# Substitutions in a minibinder against a Sphaerisporangium anti-sigma factor antagonist

The target, an anti-sigma factor antagonist from Sphaerisporangium: MQFGADPQMGLVVSSEVRQNAIVVEAQGELDHRTAPLLRDELSRVWSAPGITAVILDFSAVTFCDSVGLSELIAALRRSEATGRALMISGVQGTLLRVLTITGLRKAFDTYETTGEAMLSVRATLSGIDDAATVEGTPSLDPAAAEDTPPPDPAATEPAPQV

The starting design, a helical minibinder of 71 residues: MSPEERRRRIRELAEFLIPSLRRYVARYGRESAEEFARLTLKAFRSIFSFLGEDYREIYRAVAEEFIRRLR

Structure prediction before any mutation:
Amino acid sequence: MQFGADPQMGLVVSSEVRQNAIVVEAQGELDHRTAPLLRDELSRVWSAPGITAVILDFSAVTFCDSVGLSELIAALRRSEATGRALMISGVQGTLLRVLTITGLRKAFDTYETTGEAMLSVRATLSGIDDAATVEGTPSLDPAAAEDTPPPDPAATEPAPQV
Amino acid sequence: MSPEERRRRIRELAEFLIPSLRRYVARYGRESAEEFARLTLKAFRSIFSFLGEDYREIYRAVAEEFIRRLR
Repeated sequence: MQFGADPQMGLVVSSEVRQNAIVVEAQGELDHRTAPLLRDELSRVWSAPGITAVILDFSAVTFCDSVGLSELIAALRRSEATGRALMISGVQGTLLRVLTITGLRKAFDTYETTGEAMLSVRATLSGIDDAATVEGTPSLDPAAAEDTPPPDPAATEPAPQV
Repeated sequence: MSPEERRRRIRELAEFLIPSLRRYVARYGRESAEEFARLTLKAFRSIFSFLGEDYREIYRAVAEEFIRRLR
């Protein structure tokens, strides 16, 4: 049941490599029953070599509860531990509401569309020269939540956005 | 966080959770509501702990408000 990937179970997750980023698309409801599907896909994604960014395309996410949010927090911790950027696109409806209510809105790099997030990825690659690569992000100390040694932080800098 | 902001946050979280609880109860029965409440508290504890603040009292207040609205 949990990993049966039954579309009737409410969430479908898939991923696609684009340049040095992986786009992870989620469709449906992200809740306590379906959150493991996202967790499993992200586990594979965080293991991929040569990736500097992960974009979660949540434009088709129609519902999100607190357990679903905890998986997003786990992803953010993994992003900090690996030095790879984490971006979320398509934050609207229920997801936007819960991020706002919980106060998590500021912890994530959010974009209206995946295309806009990809522009940020490309801008970071183009601006690898020493110009203004550090931004006063609302950075989180990558907690020792997982003691996960990043395979190679490579010179990945946070996006030049906010 | 000011006490007024804290009270508003608690109310908003509880109101956000009511539709989730109703959906859970409709799918799994009313006797599972306590389990859903425990899962929700665990998730919120993780979220607020991640934000670097001690929100234990907020979690308790949300759980109590949530259960009160289960009627």

The site on the target combined a largely hydrophobic helical surface, including L69, I73, L76, V98, I101 and L104, with a more polar edge formed by loop residues E29, D31, H32, R33 and D65. Between them lay F63, C64, S66 and V67. The binder's first two helices covered this site.

All structures and outcomes here were computed, and none was verified by experiment. Each candidate was made from, and compared with, the best design so far, called the template.

1. With F to Y at position 36 and S to R at position 46, both in helix 2, the binder ended up with better predicted binding. F36 had only grazed target H32, whereas Y36 hydrogen-bonded to target D65. S46 had no lasting contact, but R46 lay against target S70 and I73, hydrogen-bonded to the S70 backbone and formed a salt bridge with E71. Either new polar partnership could have helped, and both substitutions entered the template.

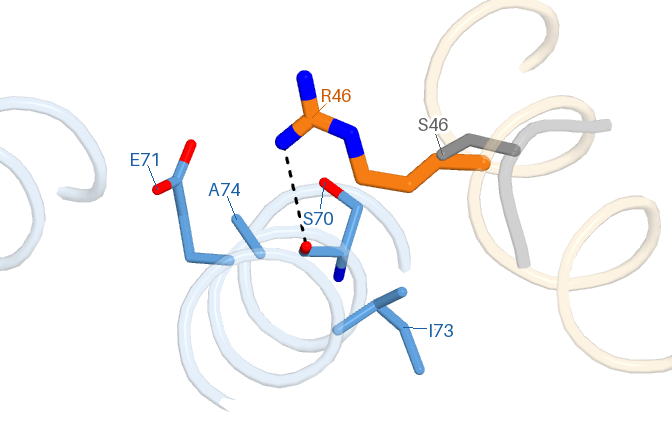
S to R at position 46 near target S70, E71 and I73, with the old side chain gray, the new one orange and target residues blue. Each close-up shows one of several predicted models, with close polar atoms joined by dashes; the text follows the consensus of the predictions, so the two can differ.

2. For the variant with F to A at position 50, the computed strength of binding fell. From helix 2, F50 had covered target I73, L76, L104 and A107, while alanine merely brushed I73 and R77. Binder I47 also lost target L104. Removing the ring probably left this hydrophobic patch underfilled, and the template kept F50.

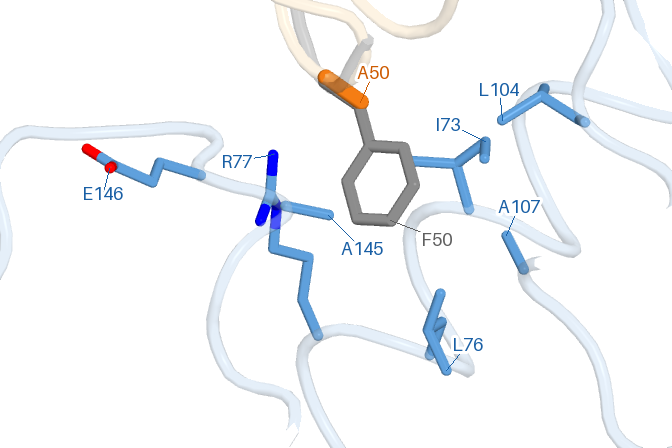
F to A at position 50, with target I73, L76, R77, L104 and A107.

3. Introducing F to L at position 44 lowered the predicted affinity. Both side chains rested on target S66 from helix 2, so the contacts did not explain the loss. F44 stayed.

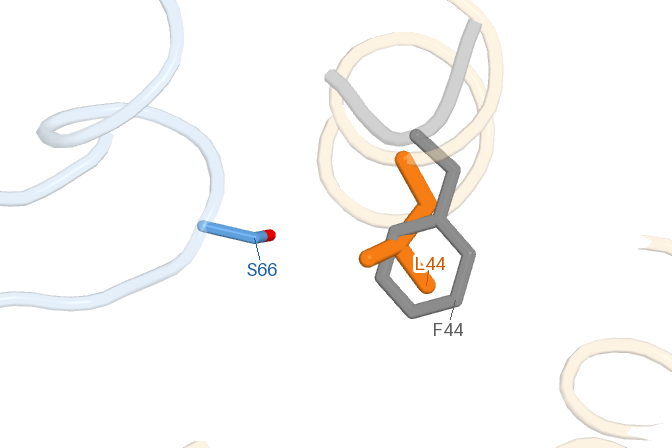
F to L at position 44, beside target S66.

4. R to D at position 27, in helix 1, was expected to weaken binding. R27 had sat close to the like charge of target R33, yet aspartate gained no steady contact there. A short acid may have been a poor match for an edge that also carried target E29 and D31. The template retained R27.

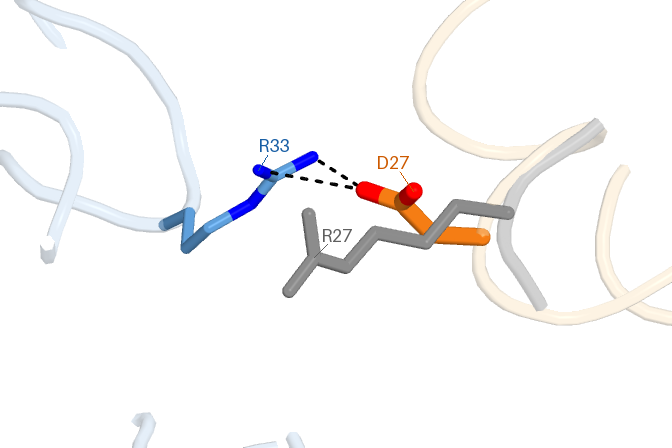
R to D at position 27 near target R33, with the old binder laid onto the new pose.

5. The binder bearing E to A at position 12 and E to V at position 53 was predicted to engage the target far less tightly than the template. In helix 1, A12 still touched target I101, as E12 had. In helix 3, V53 lost the glutamate's marginal contact with target T102. Binder Y36 gained packing on target D65, but R9 lost its hydrogen bond to the target I101 backbone, L13 lost I101, and I47 lost L104. The grip on this side of the site appeared to loosen, though neither substitution could be singled out. Both were dropped.

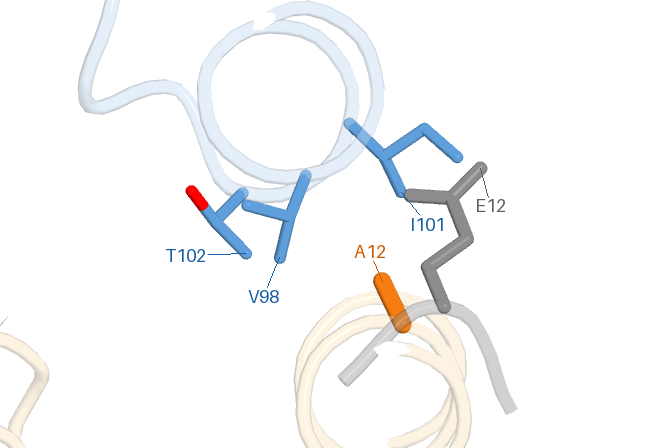
E to A at position 12 near target V98, I101 and T102, with the old binder laid onto the new pose.

6. As for F to W at position 16, in helix 1, the binder ended up binding far better in the model. F16 had lain against target D65, T94, R97 and V98. Tryptophan kept D65 and V98, reached C64, S66, L69 and T102, and hydrogen-bonded to the C64 backbone. The larger indole probably filled this pocket more completely, and its NH offered a donor that phenylalanine lacks. W16 joined the template.

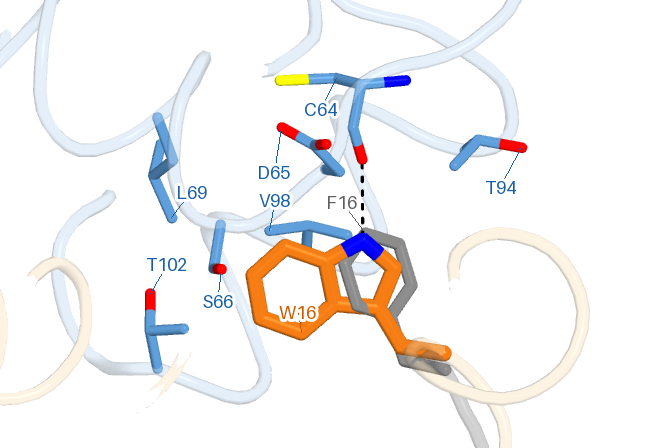
F to W at position 16, among target C64, D65, S66, L69, T94, V98 and T102.

7. For the variant with P to T at position 19 and F to Y at position 50, the predicted strength of binding grew. Neither residue at position 19, in helix 1, made steady contact. Y50 preserved the ring's packing on target I73, L76 and L104, traded A107 for R77 and E80, and hydrogen-bonded to E80.

Elsewhere, binder R23 paired with target D31, R27 exchanged its proximity to R33 for a salt bridge with E29, and the T40 backbone bonded to S66. Binder R9 lost its bond to target T102, and S20 left F63. The tyrosine hydroxyl was a plausible contributor, but removing a proline could also have adjusted helix 1. Both substitutions were carried forward.

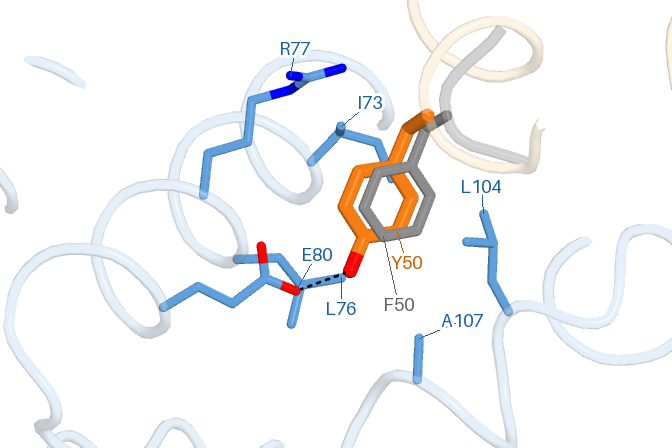
F to Y at position 50, with target I73, L76, R77, E80 and L104.

8. Introducing F to L at position 44 together with I to L at position 47 reduced the modelled affinity. Position 44 only skimmed target S66 with either residue. Nearby in helix 2, I47 had rested on target S66, L69 and S70, whereas L47 kept L69 and turned toward I73 and L104. Binder Y50 lost L104, while R23 gained packing on target E29. Since L44 had already fared worse alone, the loss could not be pinned on L47. Neither was kept.

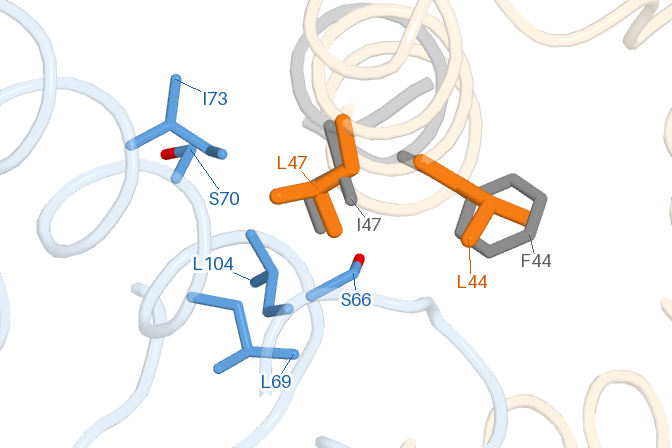
I to L at position 47 and F to L at position 44, with target S66, L69, S70, I73 and L104.

9. E to H at position 12 was expected to leave binding about as it was. Histidine lay on target I101 just as glutamate had, and binder Y55 picked up target T102. The negative charge therefore seemed dispensable here, although the template kept E12.

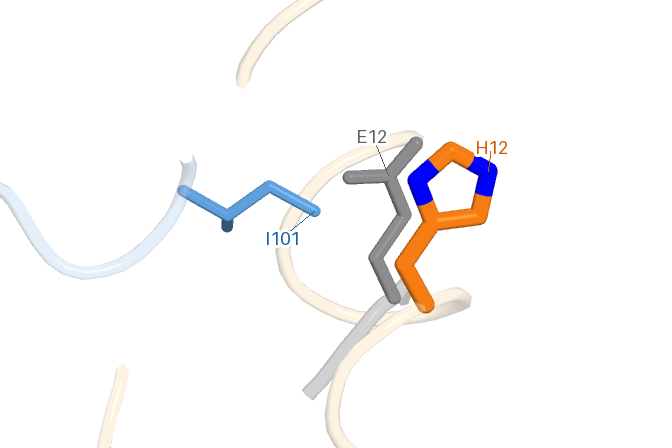
E to H at position 12, beside target I101.

10. The binder bearing R to L at position 9, in helix 1, was predicted to hold the target about as tightly as the template. Leucine maintained the packing on target I101 but could not make arginine's hydrogen bond to its backbone. Binder R23 also lost target D31, and F48 lost T102. Nonpolar contact apparently sufficed at position 9, but with no clear gain, R9 remained.

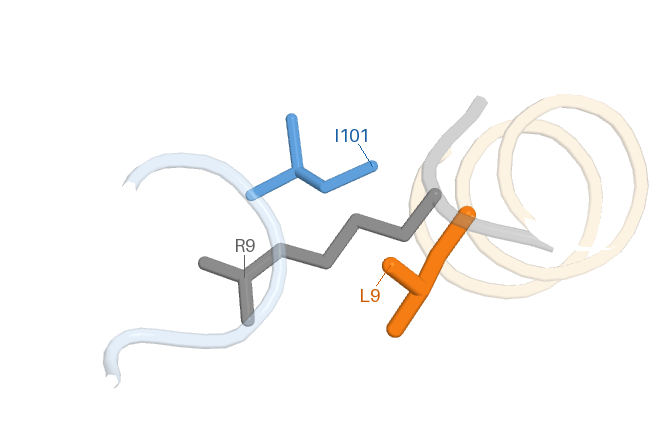
R to L at position 9, beside target I101.

11. With Y to E at position 36 and R to M at position 46, the binder ended up with worse predicted binding. E36 still touched target H32 and now hydrogen-bonded to it, but it replaced tyrosine's bond to D65 with a like charge near that aspartate. R46 had no steady contact in this template, and neither did M46. Binder L39 gained target H32, while Y24 lost it and R23 lost D31. Repulsion from D65 was a likely cause, though it was not tested separately. The template was unchanged.

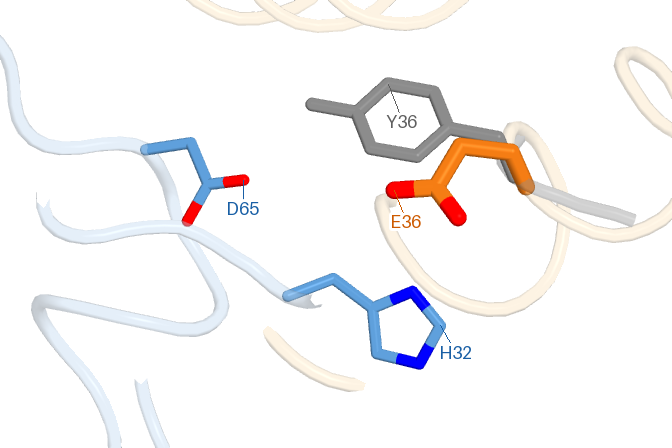
Y to E at position 36, with target H32 and D65.

12. For the variant with L to K at position 51, in helix 2, the computed strength of binding held roughly steady. L51 had packed against target T102 and L104. Lysine kept L104, presumably through its aliphatic stem, and hydrogen-bonded to the target G103 backbone. Binder W16 gained target I101 and T102, and R9 bonded to the T102 backbone, but R23 lost D31 and T40 lost its bond to S66. These exchanges seemed to balance, and L51 stayed.

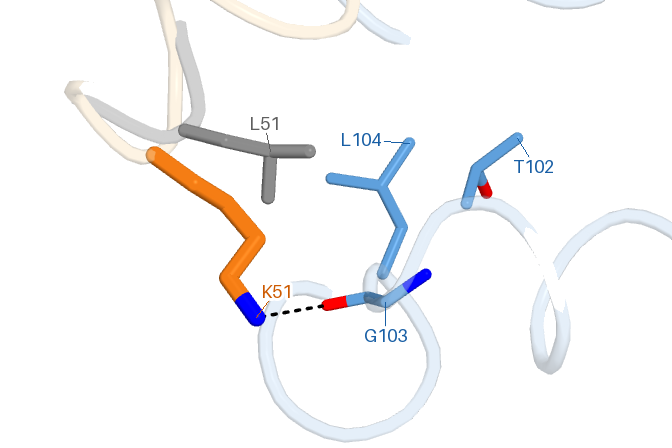
L to K at position 51, with target T102, G103 and L104.

13. Introducing A to L at position 43, in helix 2, sharply lowered the predicted affinity. Leucine met target S66 and V67 as alanine had, but the binder's pose shifted. Binder L39 picked up target V67, while T40 lost its backbone bond to S66 and I47 came away from S66 and S70. The larger side chain probably acted as a wedge where the helices needed to approach closely. A43 was retained.

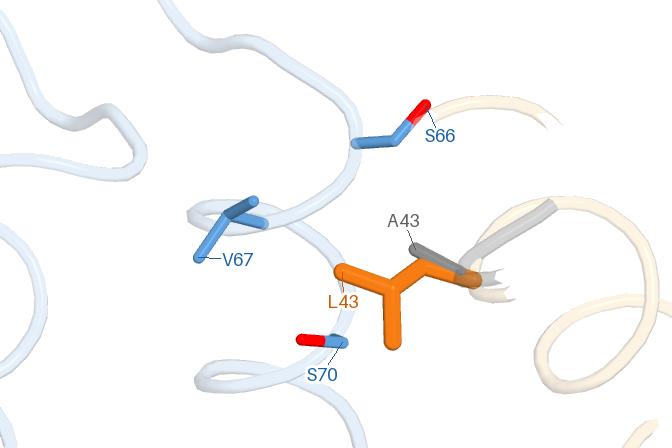
A to L at position 43 near target S66, V67 and S70, with the old binder laid onto the new pose.

14. W to N at position 16 with S to N at position 20, both in helix 1, was expected to weaken binding. N16 gave up the hydrogen bond to the target C64 backbone and the packing on D65, S66, L69 and V98, only grazing R97 and I101. N20 sat more firmly on target F63 than serine had. Binder R23, T40 and F48 also lost their respective contacts with target D31, S66 and T102. The vacated tryptophan pocket was the likeliest cause, and neither substitution was adopted.

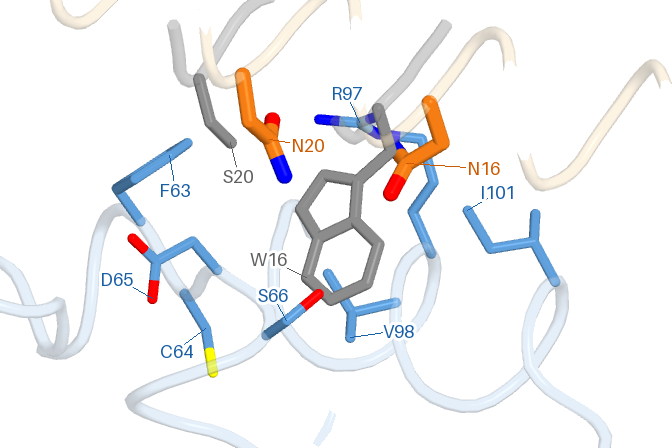
W to N at position 16 and S to N at position 20, with target F63, C64, D65, S66, R97, V98 and I101.

15. The binder bearing V to A at position 62 engaged the target about as tightly as the template in the prediction. This helix 3 position made no steady target contact with either residue. Binder W16 gained target I101 and T102, and Y59 bonded to the T102 backbone, while R9 lost its bond to I101 and F48 lost T102. These indirect changes brought no evident benefit, so V62 stayed.

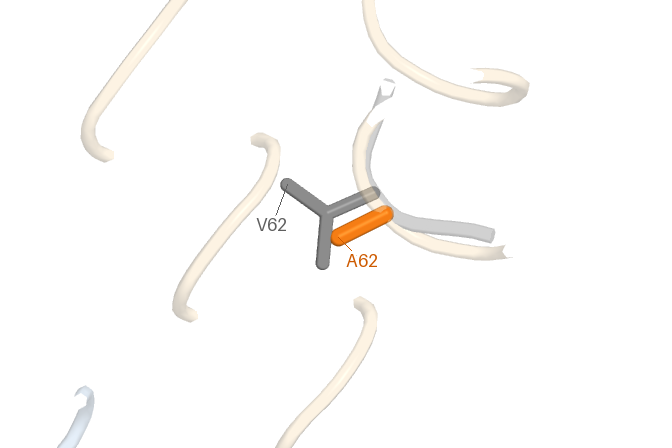
V to A at position 62, with no target residue close enough to be drawn.

16. As for W to F at position 16 with Y to F at position 36, the binder ended up with far worse predicted binding. F16 touched target D65, S66, T94 and V98 but lost L69 and the hydrogen bond to the C64 backbone. F36 kept target H32 but could not bond to D65, and binder F48 lost target T102. Both positions remained aromatic while losing their donors. Candidate 6 suggested that tryptophan accounted for much of the difference, although tyrosine's share was unresolved. The template stood.

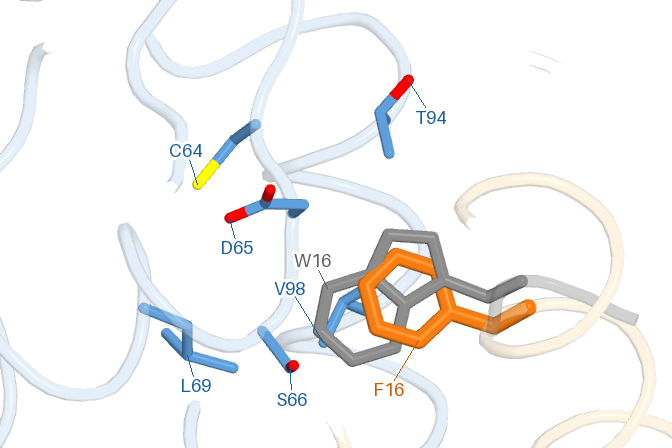
W to F at position 16, among target C64, D65, S66, L69, T94 and V98.

The best design overall was candidate 7: MSPEERRRRIRELAEWLITSLRRYVARYGRESAEEYARLTLKAFRRIFSYLGEDYREIYRAVAEEFIRRLR

It carried F to W at position 16, P to T at 19, F to Y at 36, S to R at 46 and F to Y at 50. Its interface was modelled with confidence, and its predicted binding was far better than the starting design's.

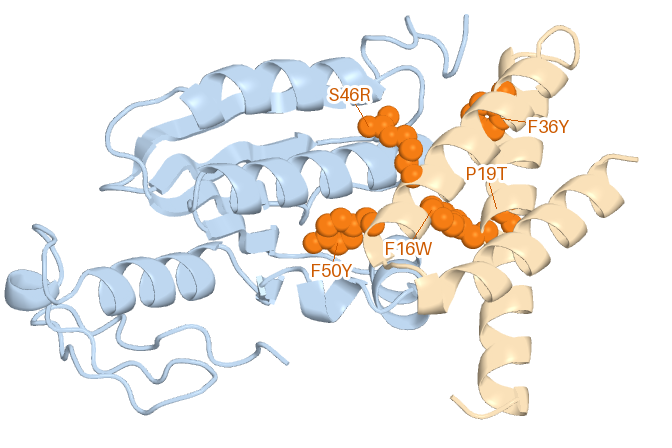
The final complex, with the target pale blue, the binder pale orange and the side chains that differ from the start as orange spheres.

For this target, the predictions favored aromatic anchors that also donate hydrogen bonds. The clearest was tryptophan at binder position 16, packed against target L69 and V98 and bonded to the C64 backbone. Position 50 needed a large side chain over target I73, L76 and L104, with tyrosine also reaching E80, and tyrosine at 36 suited target H32 and D65. Both tyrosines, however, arrived alongside other substitutions.

Between these anchors, the models favored a small residue at binder position 43 against target S66 and V67, and phenylalanine over leucine at 44, with I47 covering target L69. Binder arginines at 23 and 27 complemented target E29 and D31, while positions 9, 12, 51 and 62 each tolerated a replacement. The changes to avoid, by these predictions, were bulk at 43, smaller side chains at 16 or 50, an acid at 27 and probably at 36, and the pairing of alanine at 12 with valine at 53.